The surface this antibody Fv covers is mostly loop, with a few strand and helix residues alongside. It offers two arginines and a histidine, several acidic side chains, and a largely nonpolar stretch around a proline and a cysteine. It belongs to a bacterial mannose-6-phosphate isomerase type II C-terminal domain-containing protein. Every structure and binding outcome here is predicted by computation, not measured.

Target sequence: MANRVERPWGWFENLGSGDGYQVKRLCIHAGQRISLQRHRHRLEHWVVVAGDGELECDGERIAAAPGTTLLVPCGAIHRASAGPSDLLIVEVQRGDLLSEDDIERLADDYQRAPQP

Starting antibody: VH: DVQLQESGPSLVKPSQTLSLTCSVTGDSIEYEPLSWIRKFPGNRLEYMGYVSYGGSTKYNPSLKSRISITRDTSKNQYYLDLNSVTTEDTATYYCANGLLDYWGQGTLVTVSA VL: DIVLTQSPATLSVTPGNSVSLSCRASQSVKVFLHWYQQKSHESPRLLIKYASRRVSGIPSRFRGRGRGTRFRLSINSVETEDFGMYFCQQDRIFPDTFGGGTKLEIK

Folding the sequences together gives this model.
């Protein structure tokens, strides 16, 4: 796949899109996690397809394993963390505005979030 | 379609807590946050804050620790508490969904001795 | 907080003429700028979302444009039901803020 977007925690790639939705695949490298974040203009459906780790949404934490699913409502604070192996997630984003400009980072291991 | 309706007292004395309820009927607003907005005399609108479907909140810093927004999903109800009110809190209070495309009819709350 | 400055404060127009309302943000809100109409004793009604996207059911005579700090709402051939208050709102940088409004009234 030549369309991967590299990030400090791993990568993502866009698998397809249509009116009101976009499909991405994320790889979170072992021991890494995406920023603690929220976005107000879209919701996300996550399906773990490989690996292990933890998913968090609005304070609820669940173990990530192949087949684990999570719906991330608009405005919900969420994060995915990889355990000892790379964590692979397929996500469907749904909303009227599907843009990274919608992301608010609350905490980030790579200093991409606003500091107090 | 979604219908939102505010309810609560129309008169509150200074230093008391203003408590309002937003009832959601018709279609559900599942997976969307619920917002509170107020309109002061003179047509100034102020966004007060929201509660996400899962219970996370975010509040306008201008309200500091005076504001609390909570929900009871079993009743499809959302609540606004505003502590230590003054006459400057006199306003029409609205609930709305997270994208502010569905609004309640609003309820006027007057803060007066 | 992001300050949204709307101008003019009042706009008098004869039905059939076209108008343009201005909203200026104190810093960039990208496309996270929305337009509302509010008539007396009614709740706000969303007209345009994300600067230019008309909400379903809103007449095509309403058009929004802009990005960043400067936005306009145009109403081609104003009709009598269009009179009332118009507000812009941003939700790019919390807290959300609203403009002071433009009153559209009959000339």
């Amino acid at each position: 796949m030549a369309n991967r977007v590299e990030r400090p925690w791993g990568w993502f790639e866009n698998l397809g899109s249509g009116d009101g939705y976009q499909v991405k695949r994320l790889c979170i490298h072992a021991g890494q996690r995406i920023s603690l974040q929220r976005h107000r203009h879209r919701l996300e459906h996550w399906v773990v397809v490989a690996g292990d780790g933890e998913l968090e949404c609005d304070g609820e934490r669940i173990a990530a394993a192949p087949g684990t699913t999570l719906l991330v409502p608009c405005g919900a604070i969420h994060r995915a963390s990889a355990g000892p192996s790379d964590l692979l997630i397929v996500e469907v984003q749904r909303g009227d505005l599907l843009s990274e400009d919608d992301i608010e980072r609350l905490a980030d291991d790579y200093q991409r979030a606003p500091q107090p | 379609d979604v219908q939102l309706q505010e309810s609560g007292p129309s008169l509150v004395k200074p230093s008391q807590t203003l408590s309002l309820t937003c009832s959601v009927t018709g279609d559900s607003i599942e997976y969307e946050p619920l917002s509170w907005i107020r309109k002061f005399p003179g047509n100034r609108l102020e966004y007060m804050g929201y509660v996400s479907y899962g219970g996370s909140t975010k509040y306008n810093p201008s309200l500091k620790s005076r504001i609390s927004i909570t929900r009871d999903t079993s009743k499809n109800q959302y609540y606004l508490d505003l502590n230590s009110v003054t006459t400057e809190d006199t306003a029409t209070y609205y609930c709305a969904n997270g994208l502010l495309d569905y609004w309640g009819q609003g309820t006027l709350v007057t803060v007066s001795a | 907080d992001i300050v949204l400055t709307q101008s003019p404060a009042t706009l008098s127009v004869t039905p059939g003429n076209s108008v343009s309302l201005s909203c200026r943000a104190s810093q960039s809100v990208k496309v996270f700028l929305h337009w509302y109409q509010q008539k007396s004793h009614e709740s706000p009604r969303l007209l345009i979302k994300y600067a230019s996207r008309r909400v379903s059911g809103i007449p095509s005579r309403f058009r929004g444009r802009g990005r960043g700090t400067r936005f306009r709402l145009s109403i081609n051939s104003v009709e009598t039901e269009d009179f009332g208050m118009y507000f812009c709102q941003q939700d790019r940088i919390f807290p959300d803020t609203f403009g002071g409004g433009t009153k559209l009234e009959i000339k």

Numbering is sequential along each chain and follows no antibody scheme. Residues marked heavy or light are the antibody's, and all others are the target's. Each mutant is made from, and compared with, the best design so far, called the incumbent.

What follows from D to W at light position 96? A large predicted loss. Light D96, in CDR-L3, forms a salt bridge with target R40, and the mutant cannot be placed reliably on the target. Tryptophan removes the charge and adds considerable bulk, either of which could be responsible.

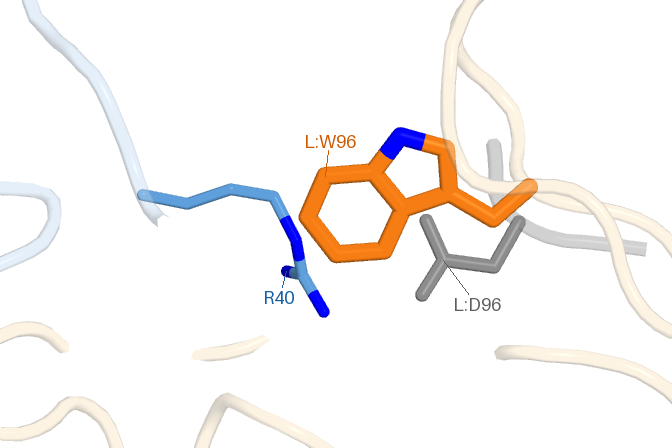
D to W at light position 96 beside target R40, with the old side chain gray, the new one orange and the target blue. The close-ups each come from a single predicted structure, whose polar contacts are dashed; some don't hold up in repeat predictions, and the text doesn't count them.

How does Y to G at heavy position 50 fare? It scores far below the incumbent. This CDR-H2 tyrosine hydrogen-bonds to target R38, and with glycine no dependable complex emerges. Glycine has no side chain to reach the arginine, and it probably leaves a gap where the ring sat.

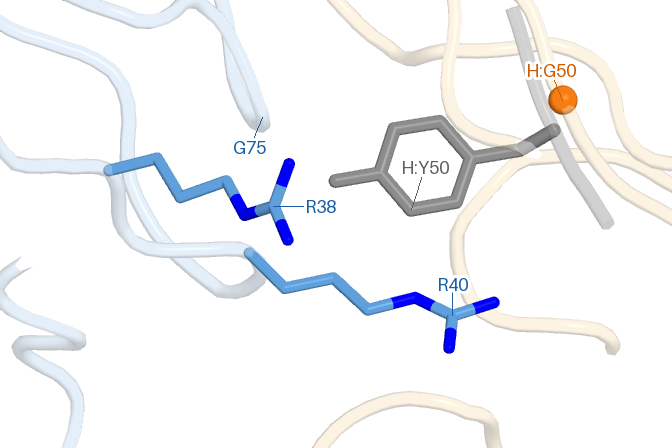
Y to G at heavy position 50, with target R38, R40 and G75.

What if S to M at heavy position 52, Y to L at heavy position 53 and K to G at light position 30 come together? The modelled interface deteriorates sharply. In the incumbent, heavy S52 hydrogen-bonds to target D58, heavy Y53 rests against P73, and light K30 pairs with the charge of D101. The mutant's binding position is uncertain, and no single edit can be blamed.

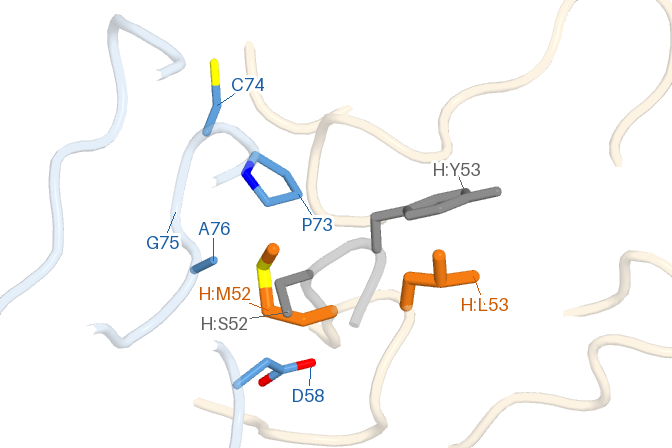
S to M at heavy position 52 and Y to L at heavy position 53, with target D58 and P73 through A76.

What comes of K to R at heavy position 58, K to I at light position 49 and Y to E at light position 50? The predicted loss is large, and no convincing arrangement is found. Beforehand, heavy K58 and light K49 form salt bridges with target E104 and D96 respectively, while light Y50 hydrogen-bonds to H41 and lies against D96 and L97. Removing a positive charge and adding a negative one near target D96 plausibly hurts, though the edits are not separated.

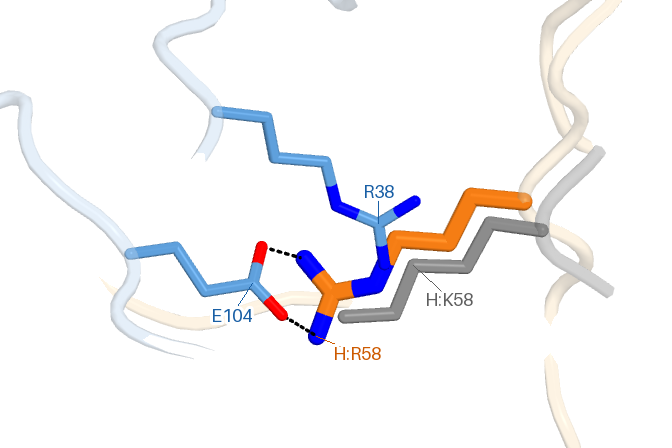
K to R at heavy position 58, with target R38 and E104.

Where does Y to H at heavy position 50 land? Far below the incumbent, with no trustworthy placement. Histidine is aromatic and can form hydrogen bonds, but it is shorter than tyrosine and may be unable to reproduce the bond to target R38.

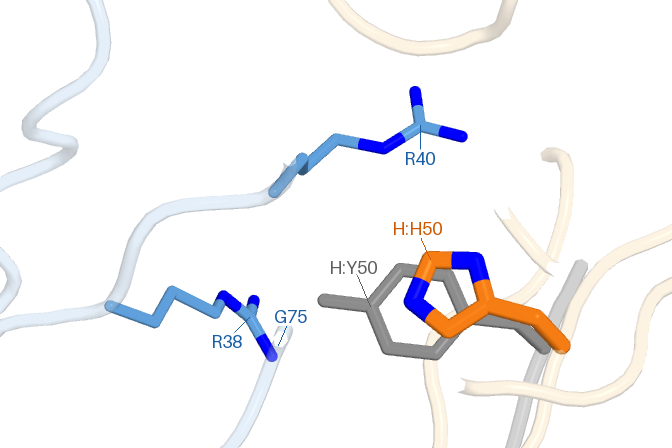
Y to H at heavy position 50, with target R38, R40 and G75.

What does F to L at light position 32 do? The modelled interface deteriorates. The CDR-L1 phenylalanine lies against target H41, L97, D101 and D102, whereas leucine keeps only L97. Being hydrophobic seems insufficient here, since a broad, flat ring spans residues that the smaller, branched side chain misses.

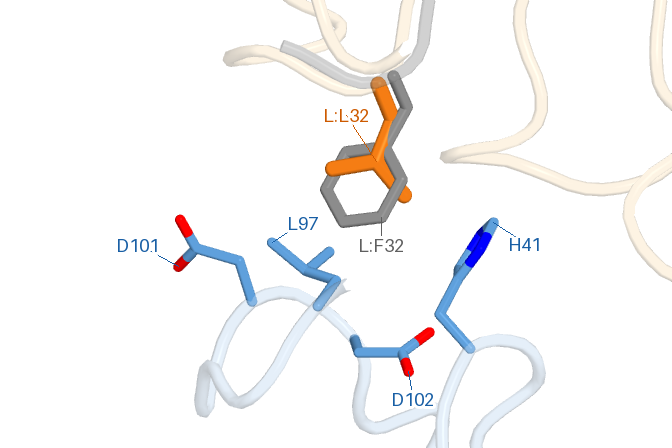
F to L at light position 32, with target H41, L97, D101 and D102.

What is the effect of G to E at heavy position 98? A predicted loss. The CDR-H3 glycine only grazes target R40, while glutamate presses against it and forms a salt bridge, so the contacts do not explain the result. Burying the charge or restricting a flexible loop may cost more than the new pairing returns.

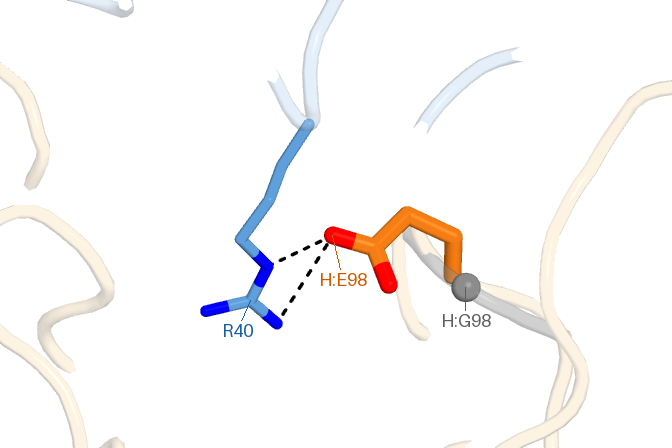
G to E at heavy position 98, with target R40.

How do G to D at heavy position 55, T to I at heavy position 57 and D to N at light position 91 fare together? The mutant scores far below the incumbent and has no well-defined bound position. Heavy G55 and heavy T57 only brush target D58 and R38 respectively, while light D91 hydrogen-bonds to H41. A new acid near D58 or a neutralized partner for H41 could each matter, but neither is tested alone.

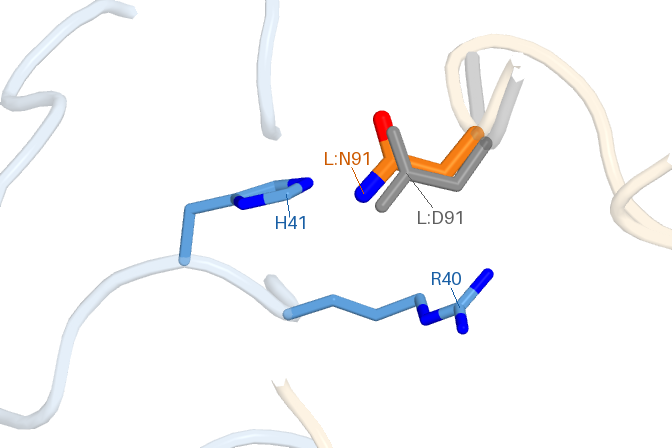
D to N at light position 91, overlaid on the incumbent's pose, with target R40 and H41.

What about T to A at heavy position 57 alone? It scores level with the incumbent and is not kept. Either side chain makes only glancing contact with target R38, which suggests that the threonine contributes little. Elsewhere, heavy Y50 comes to rest against R40.

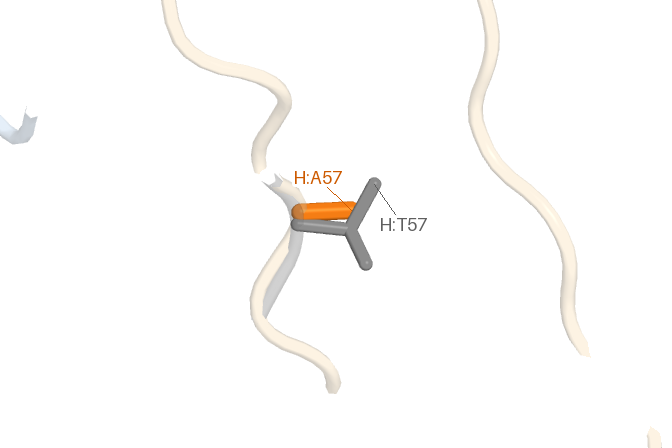
T to A at heavy position 57, with no target residue near enough to draw.

What happens with L to V at heavy position 34? The modelled interface improves, and this mutant becomes the incumbent. Neither residue has a lasting contact with the target, so the effect is presumably indirect, perhaps through the seating of nearby loops. Heavy Y50 gains packing against target R40, but it also does so in the previous mutant without benefit.

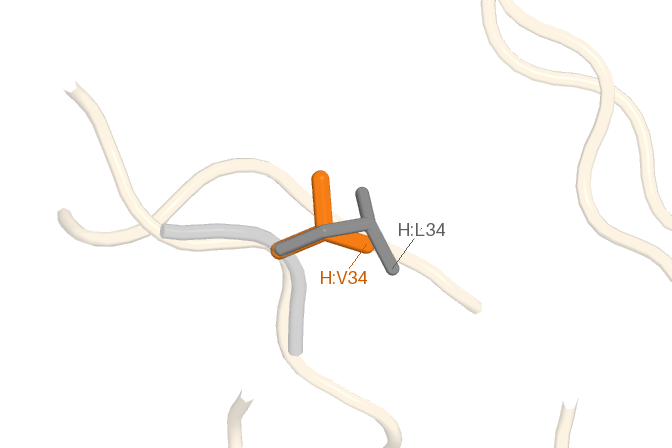
L to V at heavy position 34, with no target residue within drawing range.

What results from Y to F at heavy position 50, S to R at heavy position 52 and Y to I at light position 50? A large predicted loss, with no credible complex. In the incumbent, heavy Y50 leans on target R40, heavy S52 hydrogen-bonds to D58, and light Y50 hydrogen-bonds to H41. Every edit removes a hydroxyl, and arginine may be too long for the serine's place despite complementing D58 in charge. Their separate effects are unknown.

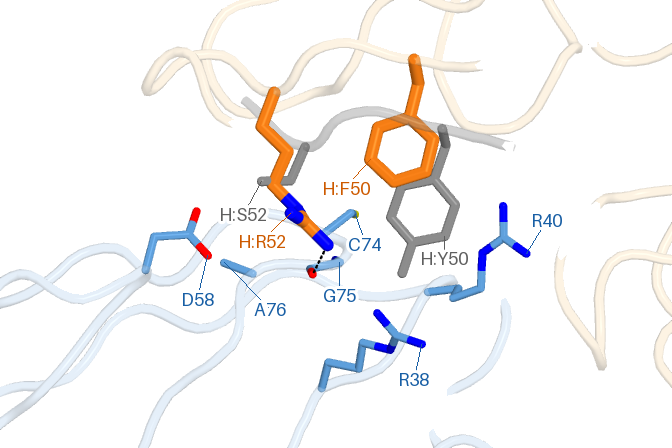
S to R at heavy position 52 and Y to F at heavy position 50, with target R38, R40, D58 and C74 through A76.

How does K to F at heavy position 58 compare? It scores above the incumbent and is carried forward. Lysine forms a salt bridge with target E104 but also sits close to the positive R38. Phenylalanine gives up the bridge and lies against R38 and I77, so relief of repulsion and added packing probably outweigh the lost pairing. Heavy Y50 and light R92 also gain hydrogen bonds to the backbones of G75 and D101 respectively, while heavy Y47 loses its bond to R40.

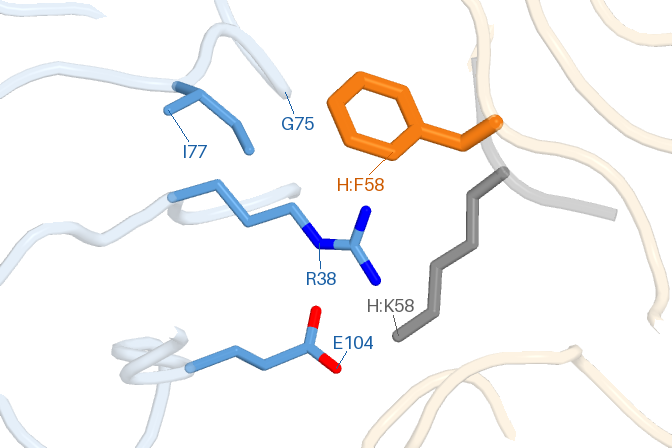
K to F at heavy position 58, with target R38, G75, I77 and E104.

What follows from I to L at heavy position 29, F to Y at light position 32 and F to L at light position 94? A predicted gain, and all three edits join the incumbent. Heavy position 29 has no stable target contact either way. Light Y32 keeps target H41, L97 and D101 but drops D102, and light L94 trades packing on R38 and a backbone hydrogen bond to E104 for contact with R40. Heavy S56 engages D58, A76 and I77 more fully, while heavy Y31 loses its backbone bond to C74. No edit can take sole credit.

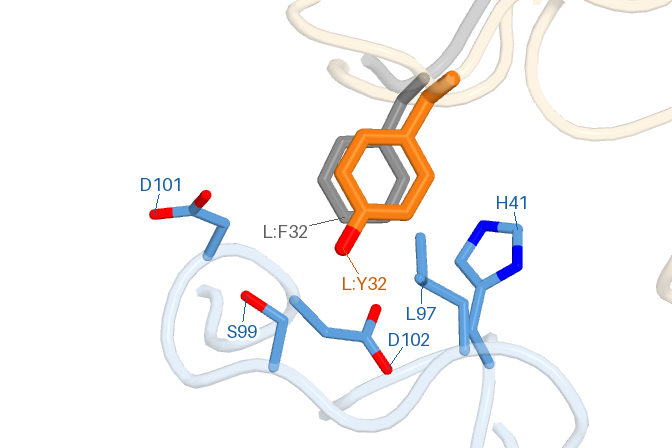
F to Y at light position 32, with target H41, L97, S99, D101 and D102.

What if P to G at heavy position 33, D to S at heavy position 101 and Y to F at light position 32 are combined? The prediction is essentially unchanged, and the incumbent stays. Glycine loses the proline's contact with target C74, light F32 regains D102, and heavy position 101 makes no persistent contact before or after. The effects may be small or may cancel.

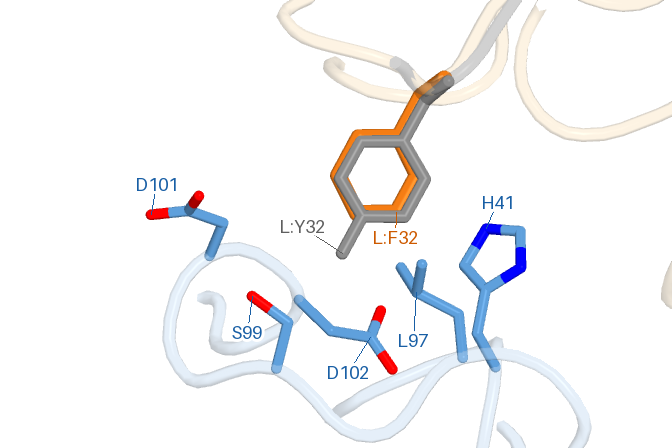
Y to F at light position 32, with target H41, L97, S99, D101 and D102.

Where does Y to I at heavy position 50 land? Below the incumbent. The tyrosine now hydrogen-bonds to target R38 and the backbone of G75, whereas isoleucine merely skims R40. Heavy S56 also loses contacts with D58, A76 and I77. Together with the glycine and histidine mutants, this suggests that the site favors tyrosine's combination of reach and a polar tip.

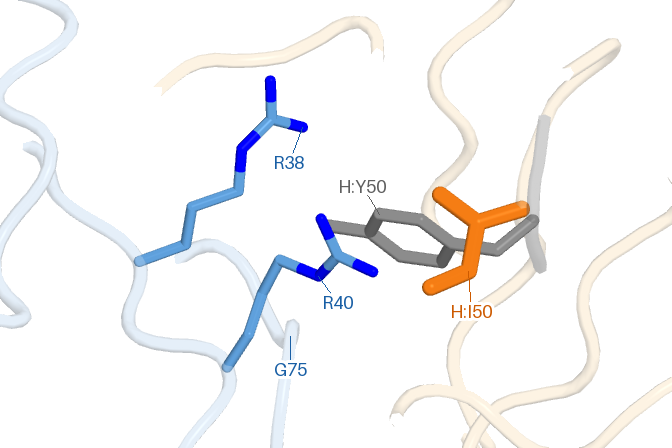
Y to I at heavy position 50, with target R38, R40 and G75.

What does S to W at heavy position 56 do? The modelled interface deteriorates greatly. Serine hydrogen-bonds to target D58 and the backbone of I77 while nestling against A76 and I77, but tryptophan only leans on D58. Heavy G54 loses its bond to D58, and heavy Y50 and heavy F58 lose contacts with R38. The large ring probably pushes CDR-H2 out of its close fit.

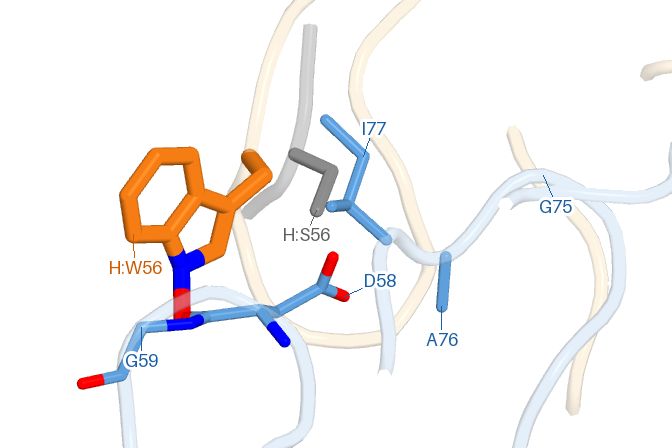
S to W at heavy position 56, with target D58, G59, G75, A76 and I77.

How does P to G at heavy position 33 fare by itself? It roughly ties with the incumbent and is not adopted. The proline's contact with target C74 disappears, while heavy Y31 gains a backbone hydrogen bond to C74 and exchanges P73 for L43. Such adjustments may compensate for the missing ring.

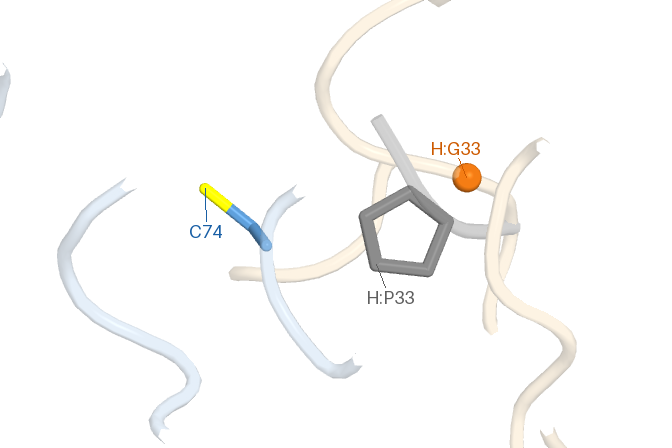
P to G at heavy position 33, with target C74.

What comes of P to G at heavy position 33, Y to F at light position 32 and R to V at light position 92? There is no clear predicted gain or loss, so the incumbent remains. Again heavy G33 gives up target C74 and light F32 picks up D102. Arginine and valine at light position 92 both scarcely reach D101, consistent with a tolerant site.

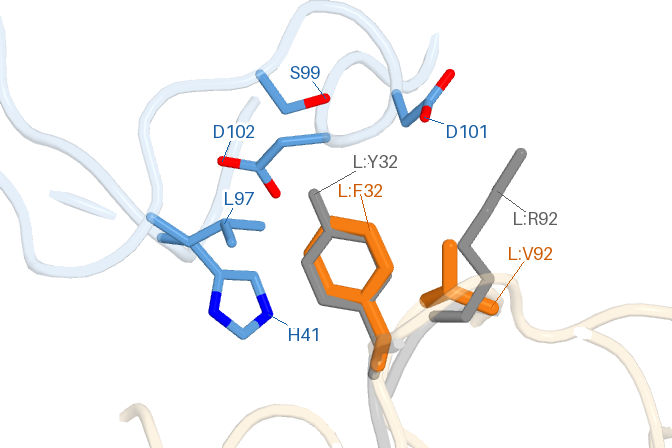
Y to F at light position 32 and R to V at light position 92, with target H41, L97, S99, D101 and D102.

The best design overall carries I to L at heavy position 29, L to V at heavy position 34, K to F at heavy position 58, F to Y at light position 32 and F to L at light position 94. It scores far above the start, and its interface is predicted with moderate confidence.

Final antibody: VH: DVQLQESGPSLVKPSQTLSLTCSVTGDSLEYEPVSWIRKFPGNRLEYMGYVSYGGSTFYNPSLKSRISITRDTSKNQYYLDLNSVTTEDTATYYCANGLLDYWGQGTLVTVSA VL: DIVLTQSPATLSVTPGNSVSLSCRASQSVKVYLHWYQQKSHESPRLLIKYASRRVSGIPSRFRGRGRGTRFRLSINSVETEDFGMYFCQQDRILPDTFGGGTKLEIK

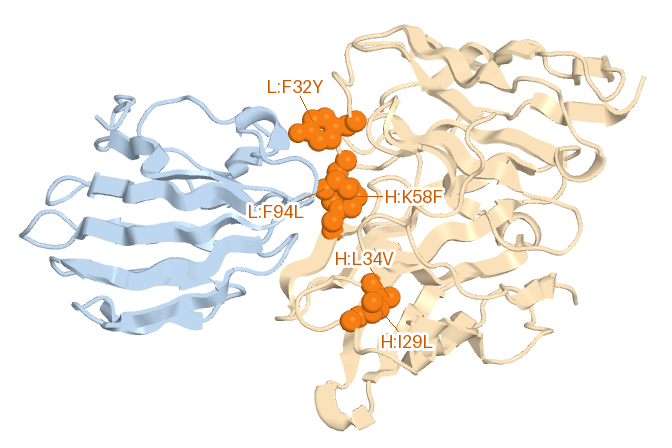
The whole final complex, with the target pale blue, the antibody pale orange and side chains that differ from the start as orange spheres.

On the heavy chain, the predictions favor a close-fitting CDR-H2: tyrosine at position 50 for target R38 and G75, a small hydrogen-bonding serine at 56 for D58 and I77, and phenylalanine over lysine at 58 beside R38. Valine is preferred to leucine at heavy position 34, without steady target contact. On the light chain, they favor an aromatic ring at position 32 across target H41, L97 and D101, and aspartate at 96 opposite R40.

Heavy S52, light Y50 and light D91 supply hydrogen bonds, and light K30 and light K49 meet target acids. These look worth keeping, although they are only ever edited in groups. Heavy position 33 tolerates glycine, and heavy position 57 tolerates alanine. The predictions disfavor tryptophan at heavy position 56 or light position 96, smaller side chains at heavy position 50, leucine at light position 32, and glutamate at heavy position 98, even though it adds a salt bridge.